# Editing a nanobody against an actinomycete ATP-binding protein

A helix lying beside a β-strand presents a mixed chemical problem: a binder must cover nonpolar side chains, accommodate charged ones and satisfy exposed backbone groups. Here that site belonged to an ATP-binding protein from Actinomycetes, possibly a single domain of it, and the binder was a 124-residue nanobody. All structures and outcomes were computed, so each effect on binding is a prediction rather than a measurement.

Target sequence: MEVKIGVQHAPREIVLESGQTAEEVEQSVADALAGKAQLLSLTDDKGRKVLVPADRIAYVEIGEPTTRRVGFGAL

Starting nanobody: QVQLVESGGGLVQTGDSLRLSCAASGRTSSIIVMGWFRQAPGKERELVAAITWSSGSTYYADFAKGRFTISRDNAKNMLYLRMSSLKPEDTAVYYCAAVARYLRGYRIEPYDYWGQGTQVTVSS

In silico complex, binder last:
């Protein structure tokens, strides 16, 4: 599952292939944004960690295994 | 796609308690975090407390620990902040805010949804 992370003040987004479920990634993002964790920590499919300071997250886009499932009024 | 409405603000005295409420409507199943922020005149907006929506795990800013309690009612889509032992320093506009998934994908942006704010004024 592909995960994209926009980082404030970074010129390029981080892209990783995650072995985690969408729910696991979402929970990690929720914990970081709620203030429970100082870092968003995600693990790619090779076991490598990607760490992003919680206060630097601009967005997280989870999963694109299905292309263009956008229904109506893409936002 | 998520609308938030605060209520419960008002004028109180030092030492009083007050409960703020926030009603969420729209696509509430997409909410993953809710939080309370406050902004006093001339200061930057600051996080007061947050709760992860599904798990109910909470976080509090240092000034809120021991005095404020965040809670939610998932069935009613309500967020609450019980404030006790209020001080004049707590005078601010209090905002309800939410982090939600976008409908057309799993895109998450920090606190995209905000209420109008409710004034809390604590007199000496």
């Amino acid at each position: 599952m592909e995960v994209k992370i926009g980082v404030q003040h970074a010129p390029r987004e981080i892209v990783l292939e995650s072995g985690q479920t969408a729910e696991e990634v979402e929970q990690s993002v929720a914990d970081a944004l709620a203030g429970k964790a100082q870092l968003l920590s995600l693990t790619d499919d090779k076991g490598r960690k990607v760490l992003v300071p919680a206060d630097r997250i601009a967005y997280v886009e989870i999963g694109e295994p299905t292309t263009r499932r956008v229904g109506f009024g893409a936002l | 796609q998520v609308q938030l409405v605060e209520s419960g603000g008002g004028l109180v005295q030092t030492g009083d308690s007050l409960r703020l409420s926030c009603a969420a409507s729209g696509r509430t199943s997409s909410i993953i975090v809710m939080g309370w922020f406050r902004q006093a005149p001339g200061k930057e907006r600051e996080l007061v407390a947050a709760i992860t929506w599904s798990s109910g795990s909470t976080y509090y800013a240092d000034f809120a620990k021991g005095r404020f309690t965040i809670s939610r009612d998932n069935a009613k889509n309500m967020l609450y902040l019980r404030m006790s032992s209020l001080k004049p320093e707590d005078t601010a506009v209090y905002y309800c805010a939410a982090v939600a998934r976008y409908l057309r994908g799993y895109r998450i942006e920090p606190y995209d949804y905000w209420g109008q704010g409710t004034q809390v004024t604590v007199s000496s």

Residues are numbered sequentially along each chain, without an antibody numbering scheme. Initially, the binder's CDR1 and CDR2 loops lay against the target helix around A30 and A34, while CDR3 reached both the helix and the strand from A58 to I62. Each trial was compared with the working design, the best obtained up to that point. Edited residues always belong to the binder.

## 1. Position 33

V33->Y in CDR1 caused a large decrease in predicted affinity. The valine had packed against target A30 and A34, whereas the tyrosine variant could not be placed reliably on the target. Alanines allow a close approach to a helix, which probably left no room for an aromatic ring. Valine was retained.

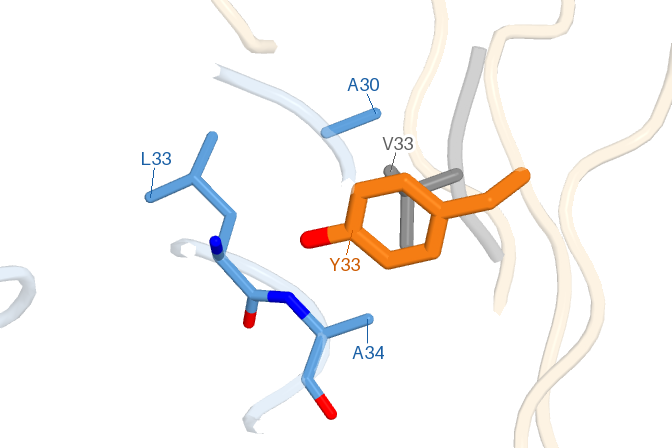
V33->Y beside target A30, L33 and A34, with the old side chain gray, the new one orange and target residues blue. The close-ups each come from a single predicted structure, whose polar contacts are dashed; the text counts only contacts that most of the models share.

## 2. Positions 58 and 111

With T58->Q in CDR2 and Y111->R in CDR3, predicted affinity decreased sharply. T58 had only grazed target K36, while Y111 had hydrogen-bonded to the backbone of target L33. No dependable binding geometry emerged. Exchanging a ring for a flexible cation may have been costly on this nonpolar patch, but the edits were not separated. Both were discarded.

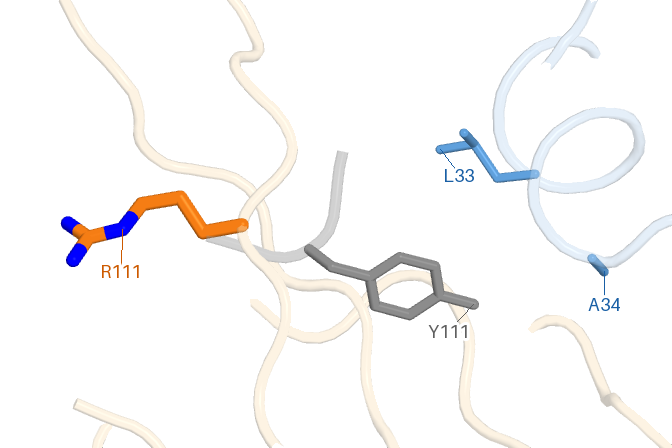
Y111->R with target L33 and A34.

## 3. Positions 32 and 111

The pair I32->V and Y111->L also decreased predicted affinity greatly, and was rejected. I32, in CDR1, had rested against target E26, and the variant's position on the target was uncertain. Valine has less reach than isoleucine, and leucine cannot donate a side-chain hydrogen bond to the target's L33 backbone. Either deficit could have contributed.

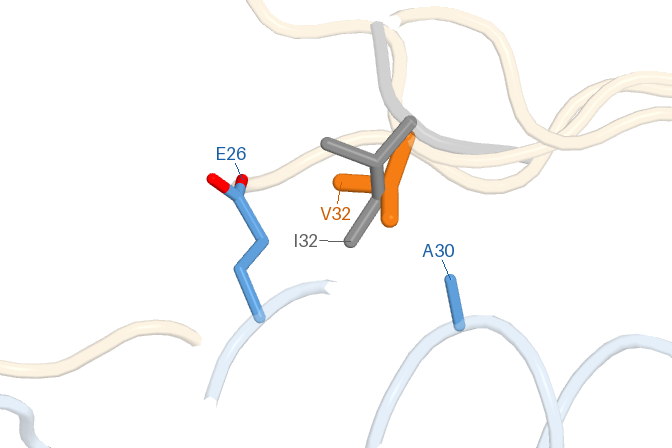
I32->V near target E26 and A30.

## 4. Positions 32 and 106

Predicted affinity decreased after I32->T and Y106->S. Serine preserved the CDR3 tyrosine's backbone hydrogen bond and packing with target I62, but T32 no longer held contact with target E26. Binder R101 also lost its packing on E26, and binder R107 its salt bridge to target E61. These losses suggested a looser fit, although neither edit could be singled out. The starting sequence remained the working design.

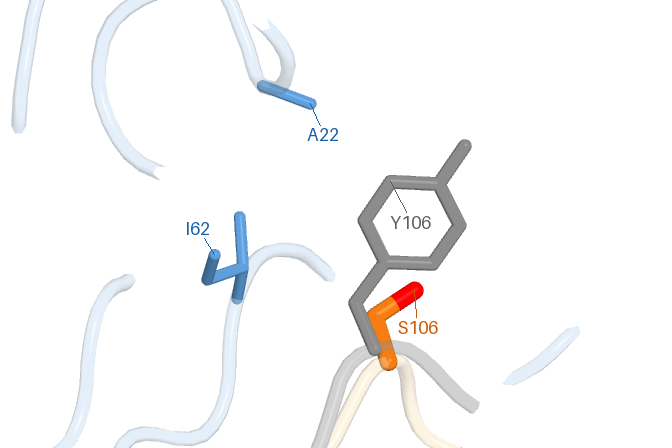
Y106->S near target A22 and I62.

## 5. Positions 52 and 111

T52->V and Y111->W together increased predicted affinity. Like threonine, V52 in CDR2 packed on target A30, and W111 maintained the hydrogen bond to the target's L33 backbone. The unchanged contacts did not explain the gain. Plausibly, a methyl group suited the alanine surface better than a hydroxyl, or the indole offered more nonpolar area while remaining a hydrogen-bond donor. Both edits entered the working design.

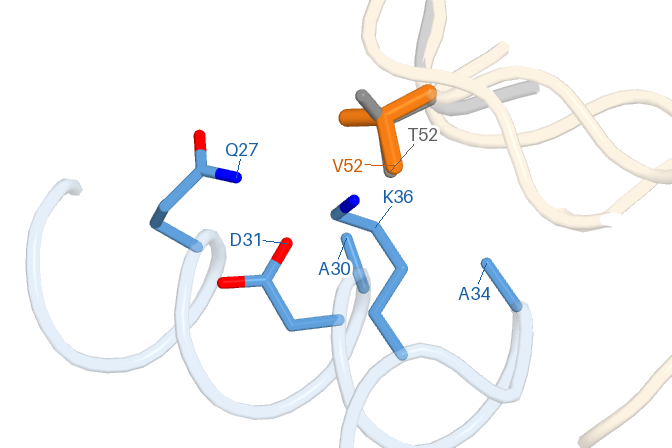
T52->V among target Q27, A30, D31, A34 and K36.

## 6. Position 101

R101->N in CDR3 left predicted affinity essentially unchanged. Arginine had packed on target E26 and formed a salt bridge with it; asparagine kept the packing and supplied a hydrogen bond. A neutral donor apparently sufficed, perhaps because an exposed ion pair gains little over hydration of its separate charges. The working design kept arginine.

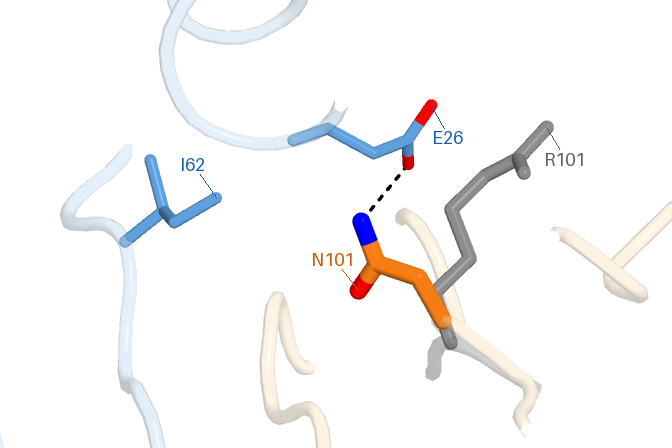
R101->N with target E26 and I62.

## 7. Positions 54 and 108

A decrease in predicted affinity followed S54->D and I108->V. In CDR3, valine retained the backbone hydrogen bond to target V60 but lost isoleucine's packing on target E26 and V29. In CDR2, D54 gave up serine's marginal contact with target Q27. The shorter side chain at 108 may have left a gap, and aspartate may have been unwelcome near an acidic helix. Although binder Y106 gained contact with target E64, the pair was dropped.

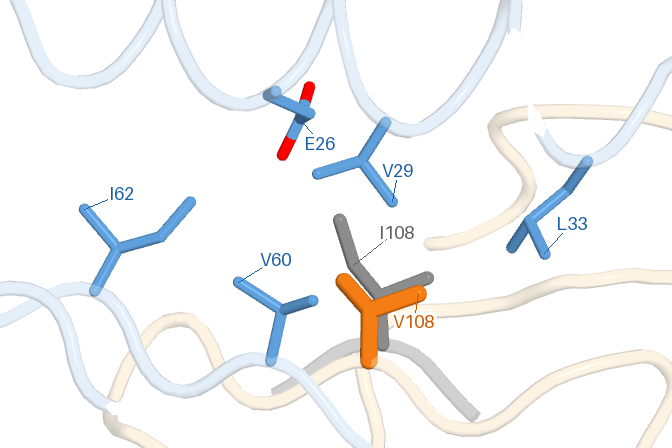
I108->V among target E26, V29, L33, V60 and I62.

## 8. Positions 99 and 110

Introducing V99->M and P110->L in CDR3 produced a steep decrease in predicted affinity. Both original residues had packed on target L33, and proline had also touched target I57 and A58. The variant yielded no trustworthy complex. Longer side chains may have crowded this patch, and removing proline may have loosened the loop. Neither edit was kept.

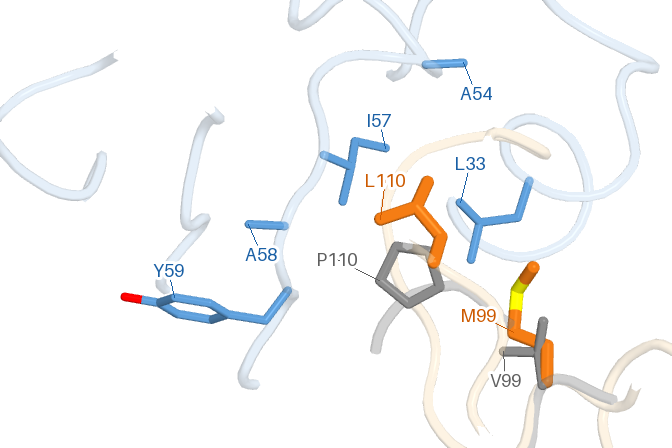
P110->L and V99->M, laid onto the earlier design's pose, with target L33, A54, I57, A58 and Y59.

## 9. Positions 108 and 110

For I108->W with P110->Y, predicted affinity decreased drastically. The original residues had bridged helix and strand, I108 contacting target V29 and V60, and P110 contacting target L33, I57 and A58. The model could not confidently dock the variant, probably because the aromatic rings were too bulky for this junction. The working design stood.

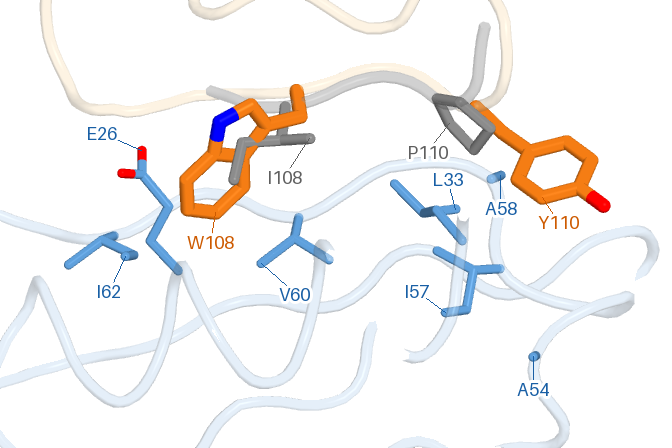
I108->W and P110->Y with target E26, L33, A54, I57, A58, V60 and I62.

## 10. Positions 103 and 106

The CDR3 edits L103->G and Y106->R increased predicted affinity. Neither leucine nor glycine at 103 made a persistent target contact, and R106 reproduced tyrosine's packing and backbone hydrogen bond with target I62. The contacts therefore offered no explanation. Glycine might have eased a turn, or arginine might have complemented nearby target glutamates at a distance. Both were carried forward.

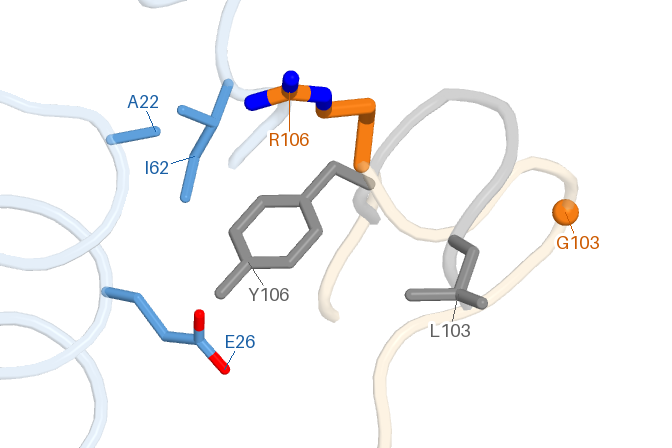
Y106->R and L103->G with target A22, E26 and I62.

## 11. Positions 52 and 110

Combining V52->I with P110->I decreased predicted affinity substantially. I52 extended its packing from target A30 to A34 and K36, while I110 added packing on target Y59 and a backbone hydrogen bond to target A58, which proline cannot donate. However, binder I108 lost target V29, and binder W111 lost its bond to target L33. The larger residues seemed to gain contacts by displacing their neighbors, and were not adopted.

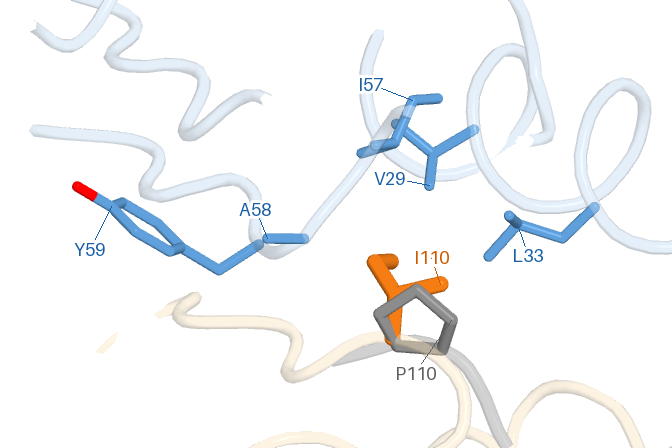
P110->I with target V29, L33, I57, A58 and Y59.

## 12. Position 58

T58->P made no appreciable difference to predicted affinity. In the working design, T58 hydrogen-bonded to target K36 through its backbone, and proline preserved that bond, consistent with the carbonyl acting as acceptor. Binder V52 lost its packing on target A30, and binder W111 its bond to target L33, without an evident penalty. Threonine stayed.

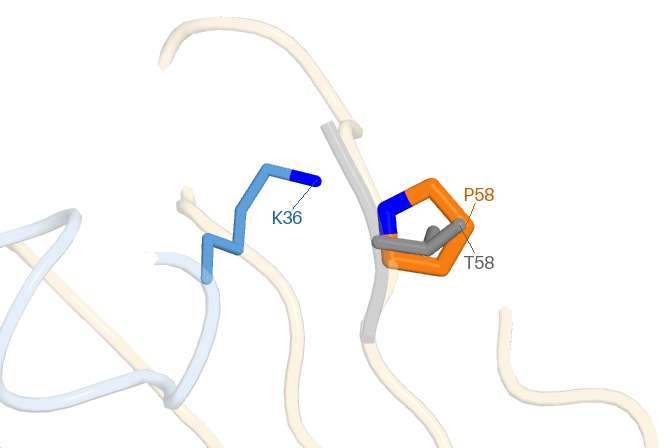
T58->P beside target K36.

## 13. Positions 107 and 108

Predicted affinity decreased with R107->M and I108->M. M107 packed on target Y59 and E61 but could not reproduce arginine's salt bridge to E61. M108 kept the backbone bond to target V60, yet its packing moved from target V29 to V60 and I62. As in trial 7, losing V29 accompanied a decrease, although the lost charge could also have mattered. Both edits were set aside.

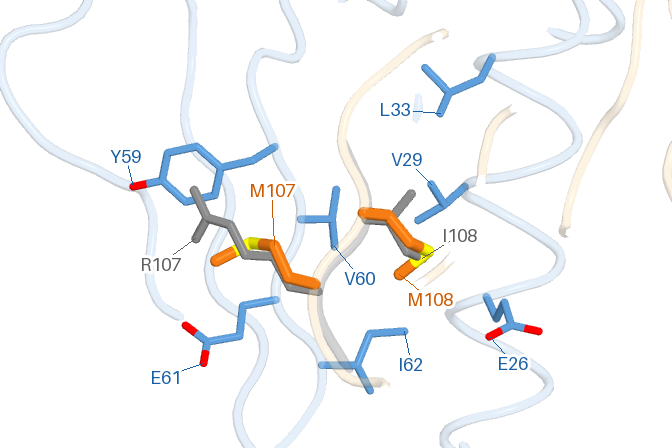
I108->M and R107->M with target E26, V29, L33, Y59, V60, E61 and I62.

## 14. Positions 54 and 104

After S54->G and R104->I, predicted affinity was about the same. Glycine lost a faint contact with target Q27, and I104 brushed target E64 where arginine had had no stable partner. Binder G105 gained a backbone hydrogen bond with target I62 as binder R106 lost its packing there. These peripheral adjustments apparently balanced, and the working design was unchanged.

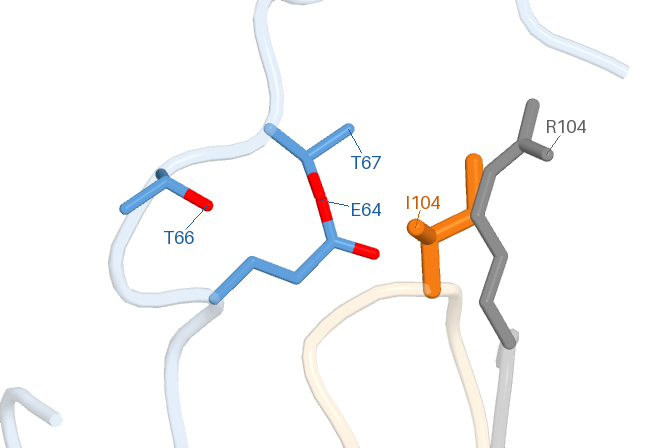
R104->I near target E64, T66 and T67.

## 15. Positions 32 and 106

I32->Y and R106->L led to a marked decrease in predicted affinity. Tyrosine packed on target V29 and A30 as well as E26, and hydrogen-bonded to the helix backbone. L106 still packed on target I62 but lacked the backbone bond, and the bonds from binder T58 to target K36 and binder W111 to target L33 disappeared. The ring may have shifted the nanobody, though the effect of removing arginine could not be separated. The pair was rejected.

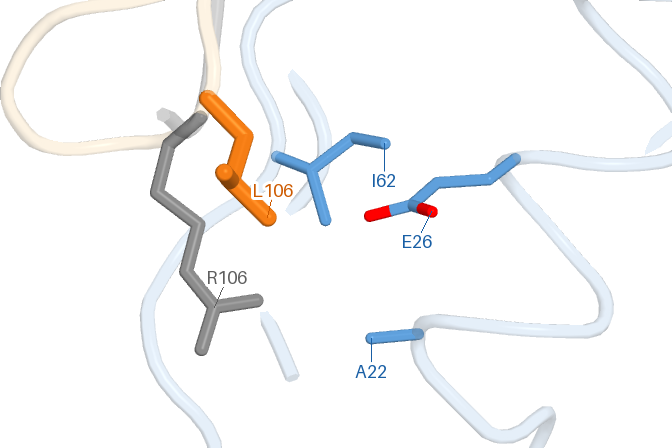
R106->L near target A22, E26 and I62.

## 16. Position 58

With T58->V, predicted affinity held steady. Valine maintained the backbone hydrogen bond to target K36, as proline had, suggesting that threonine's hydroxyl contributed little. The edit was not carried forward.

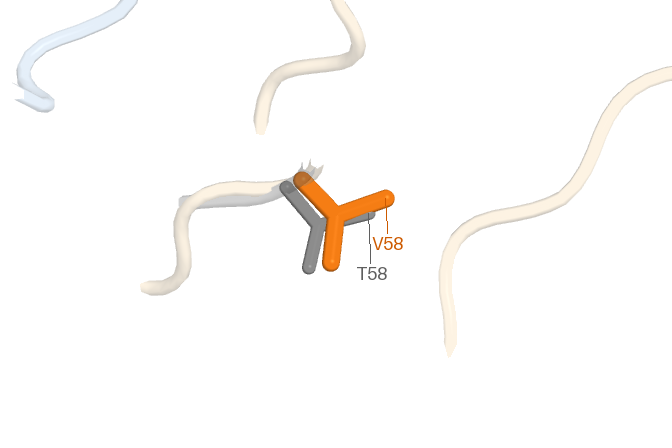
T58->V, with no target residue close enough to be drawn.

## 17. Position 109

E109->T in CDR3 had little effect on predicted affinity. Both residues lay at the fringe of target A58 and Y59, so the side chain probably faced mostly solvent, where its charge mattered little. Glutamate remained.

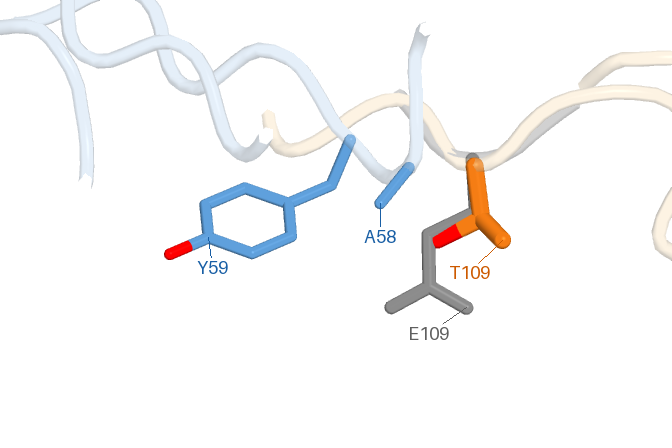
E109->T beside target A58 and Y59.

## 18. Position 101

R101->N, now made alongside G103 and R106, increased predicted affinity. A hydrogen bond to target E26 replaced arginine's salt bridge and packing. Binder R104 gained packing on target G63, E64 and P65, while binder R106 lost its contacts with target I62 and binder R107 its salt bridge to target E61. Because the same edit had been neutral in trial 6, the benefit appeared to depend on the altered loop, which may have settled differently around the smaller residue. N101 joined the working design.

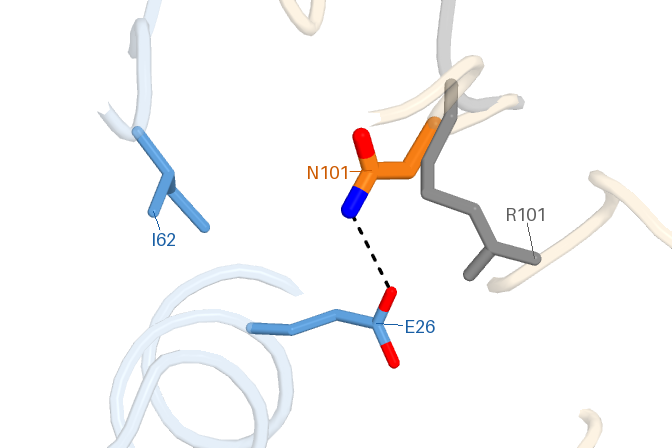
R101->N with target E26 and I62.

## 19. Positions 33 and 55

V33->F with S55->A decreased predicted affinity severely. V33 had packed on target A30 and A34, whereas S55 in CDR2 had scarcely reached target Q27. No reliable bound arrangement was found. The resemblance to trial 1 pointed to aromatic bulk at 33 as the likelier cause, and neither edit was retained.

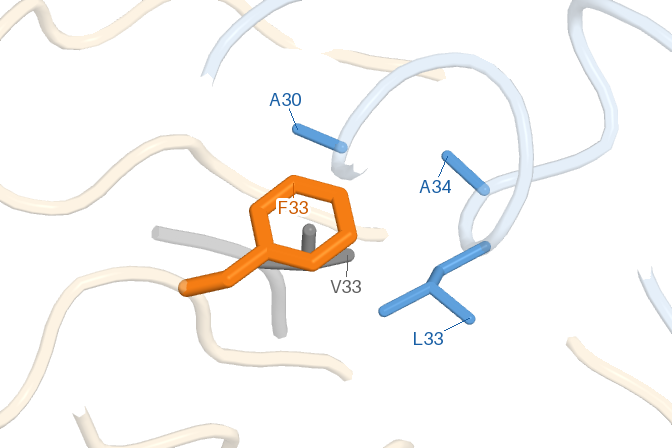
V33->F with target A30, L33 and A34.

## The final design and the site's preferences

The best design was that of trial 18, carrying T52->V, R101->N, L103->G, Y106->R and Y111->W. Its interface was modeled with confidence, and its predicted affinity was far higher than at the start.

Final nanobody: QVQLVESGGGLVQTGDSLRLSCAASGRTSSIIVMGWFRQAPGKERELVAAIVWSSGSTYYADFAKGRFTISRDNAKNMLYLRMSSLKPEDTAVYYCAAVANYGRGRRIEPWDYWGQGTQVTVSS

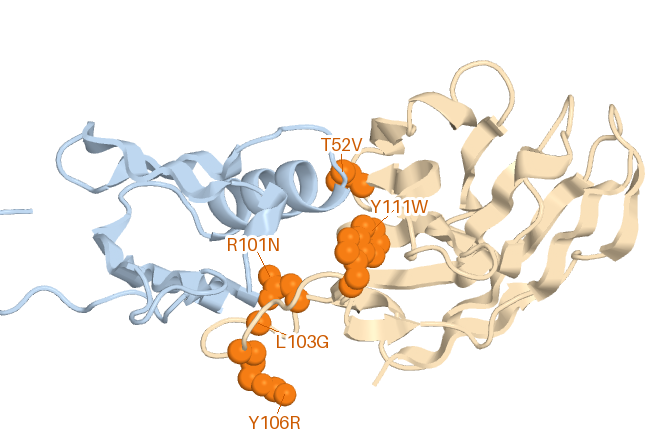
The whole final complex, with the target pale blue, the binder pale orange and side chains that differ from the start as orange spheres.

Along the helix, the predictions favored compact nonpolar side chains: binder V33, A50 and V52 over target A30 and A34, V99 against target L33, and I32 against target E26. Binder Y59 covered target A34 and G35. At the junction with the strand, they favored I108, which reached target V29, and P110, which packed on target L33, I57 and A58. Every variant replacing either had lower predicted affinity, although each carried a second edit.

Polar recognition relied on backbone bonds from binder I108 to target V60, G105 to target I62 and T58 to target K36, with further hydrogen bonds from binder S54 to target Q27 and S57 to target K36. Opposite target E26, neutral N101 was preferred in the final loop, where R104 lay along target G63 to P65. An aromatic donor at 111 accompanied the better designs, although W111 held no steady contact in the final model. Positions 58 and 109 tolerated some substitution.

The predictions argued against aromatic bulk at 33 and, less directly, against enlarging 32, 108 or 110 or shortening 32 or 108. Overall, they favored a close nonpolar fit to the helix and backbone pairing with the strand over larger side chains that added contacts at their neighbors' expense.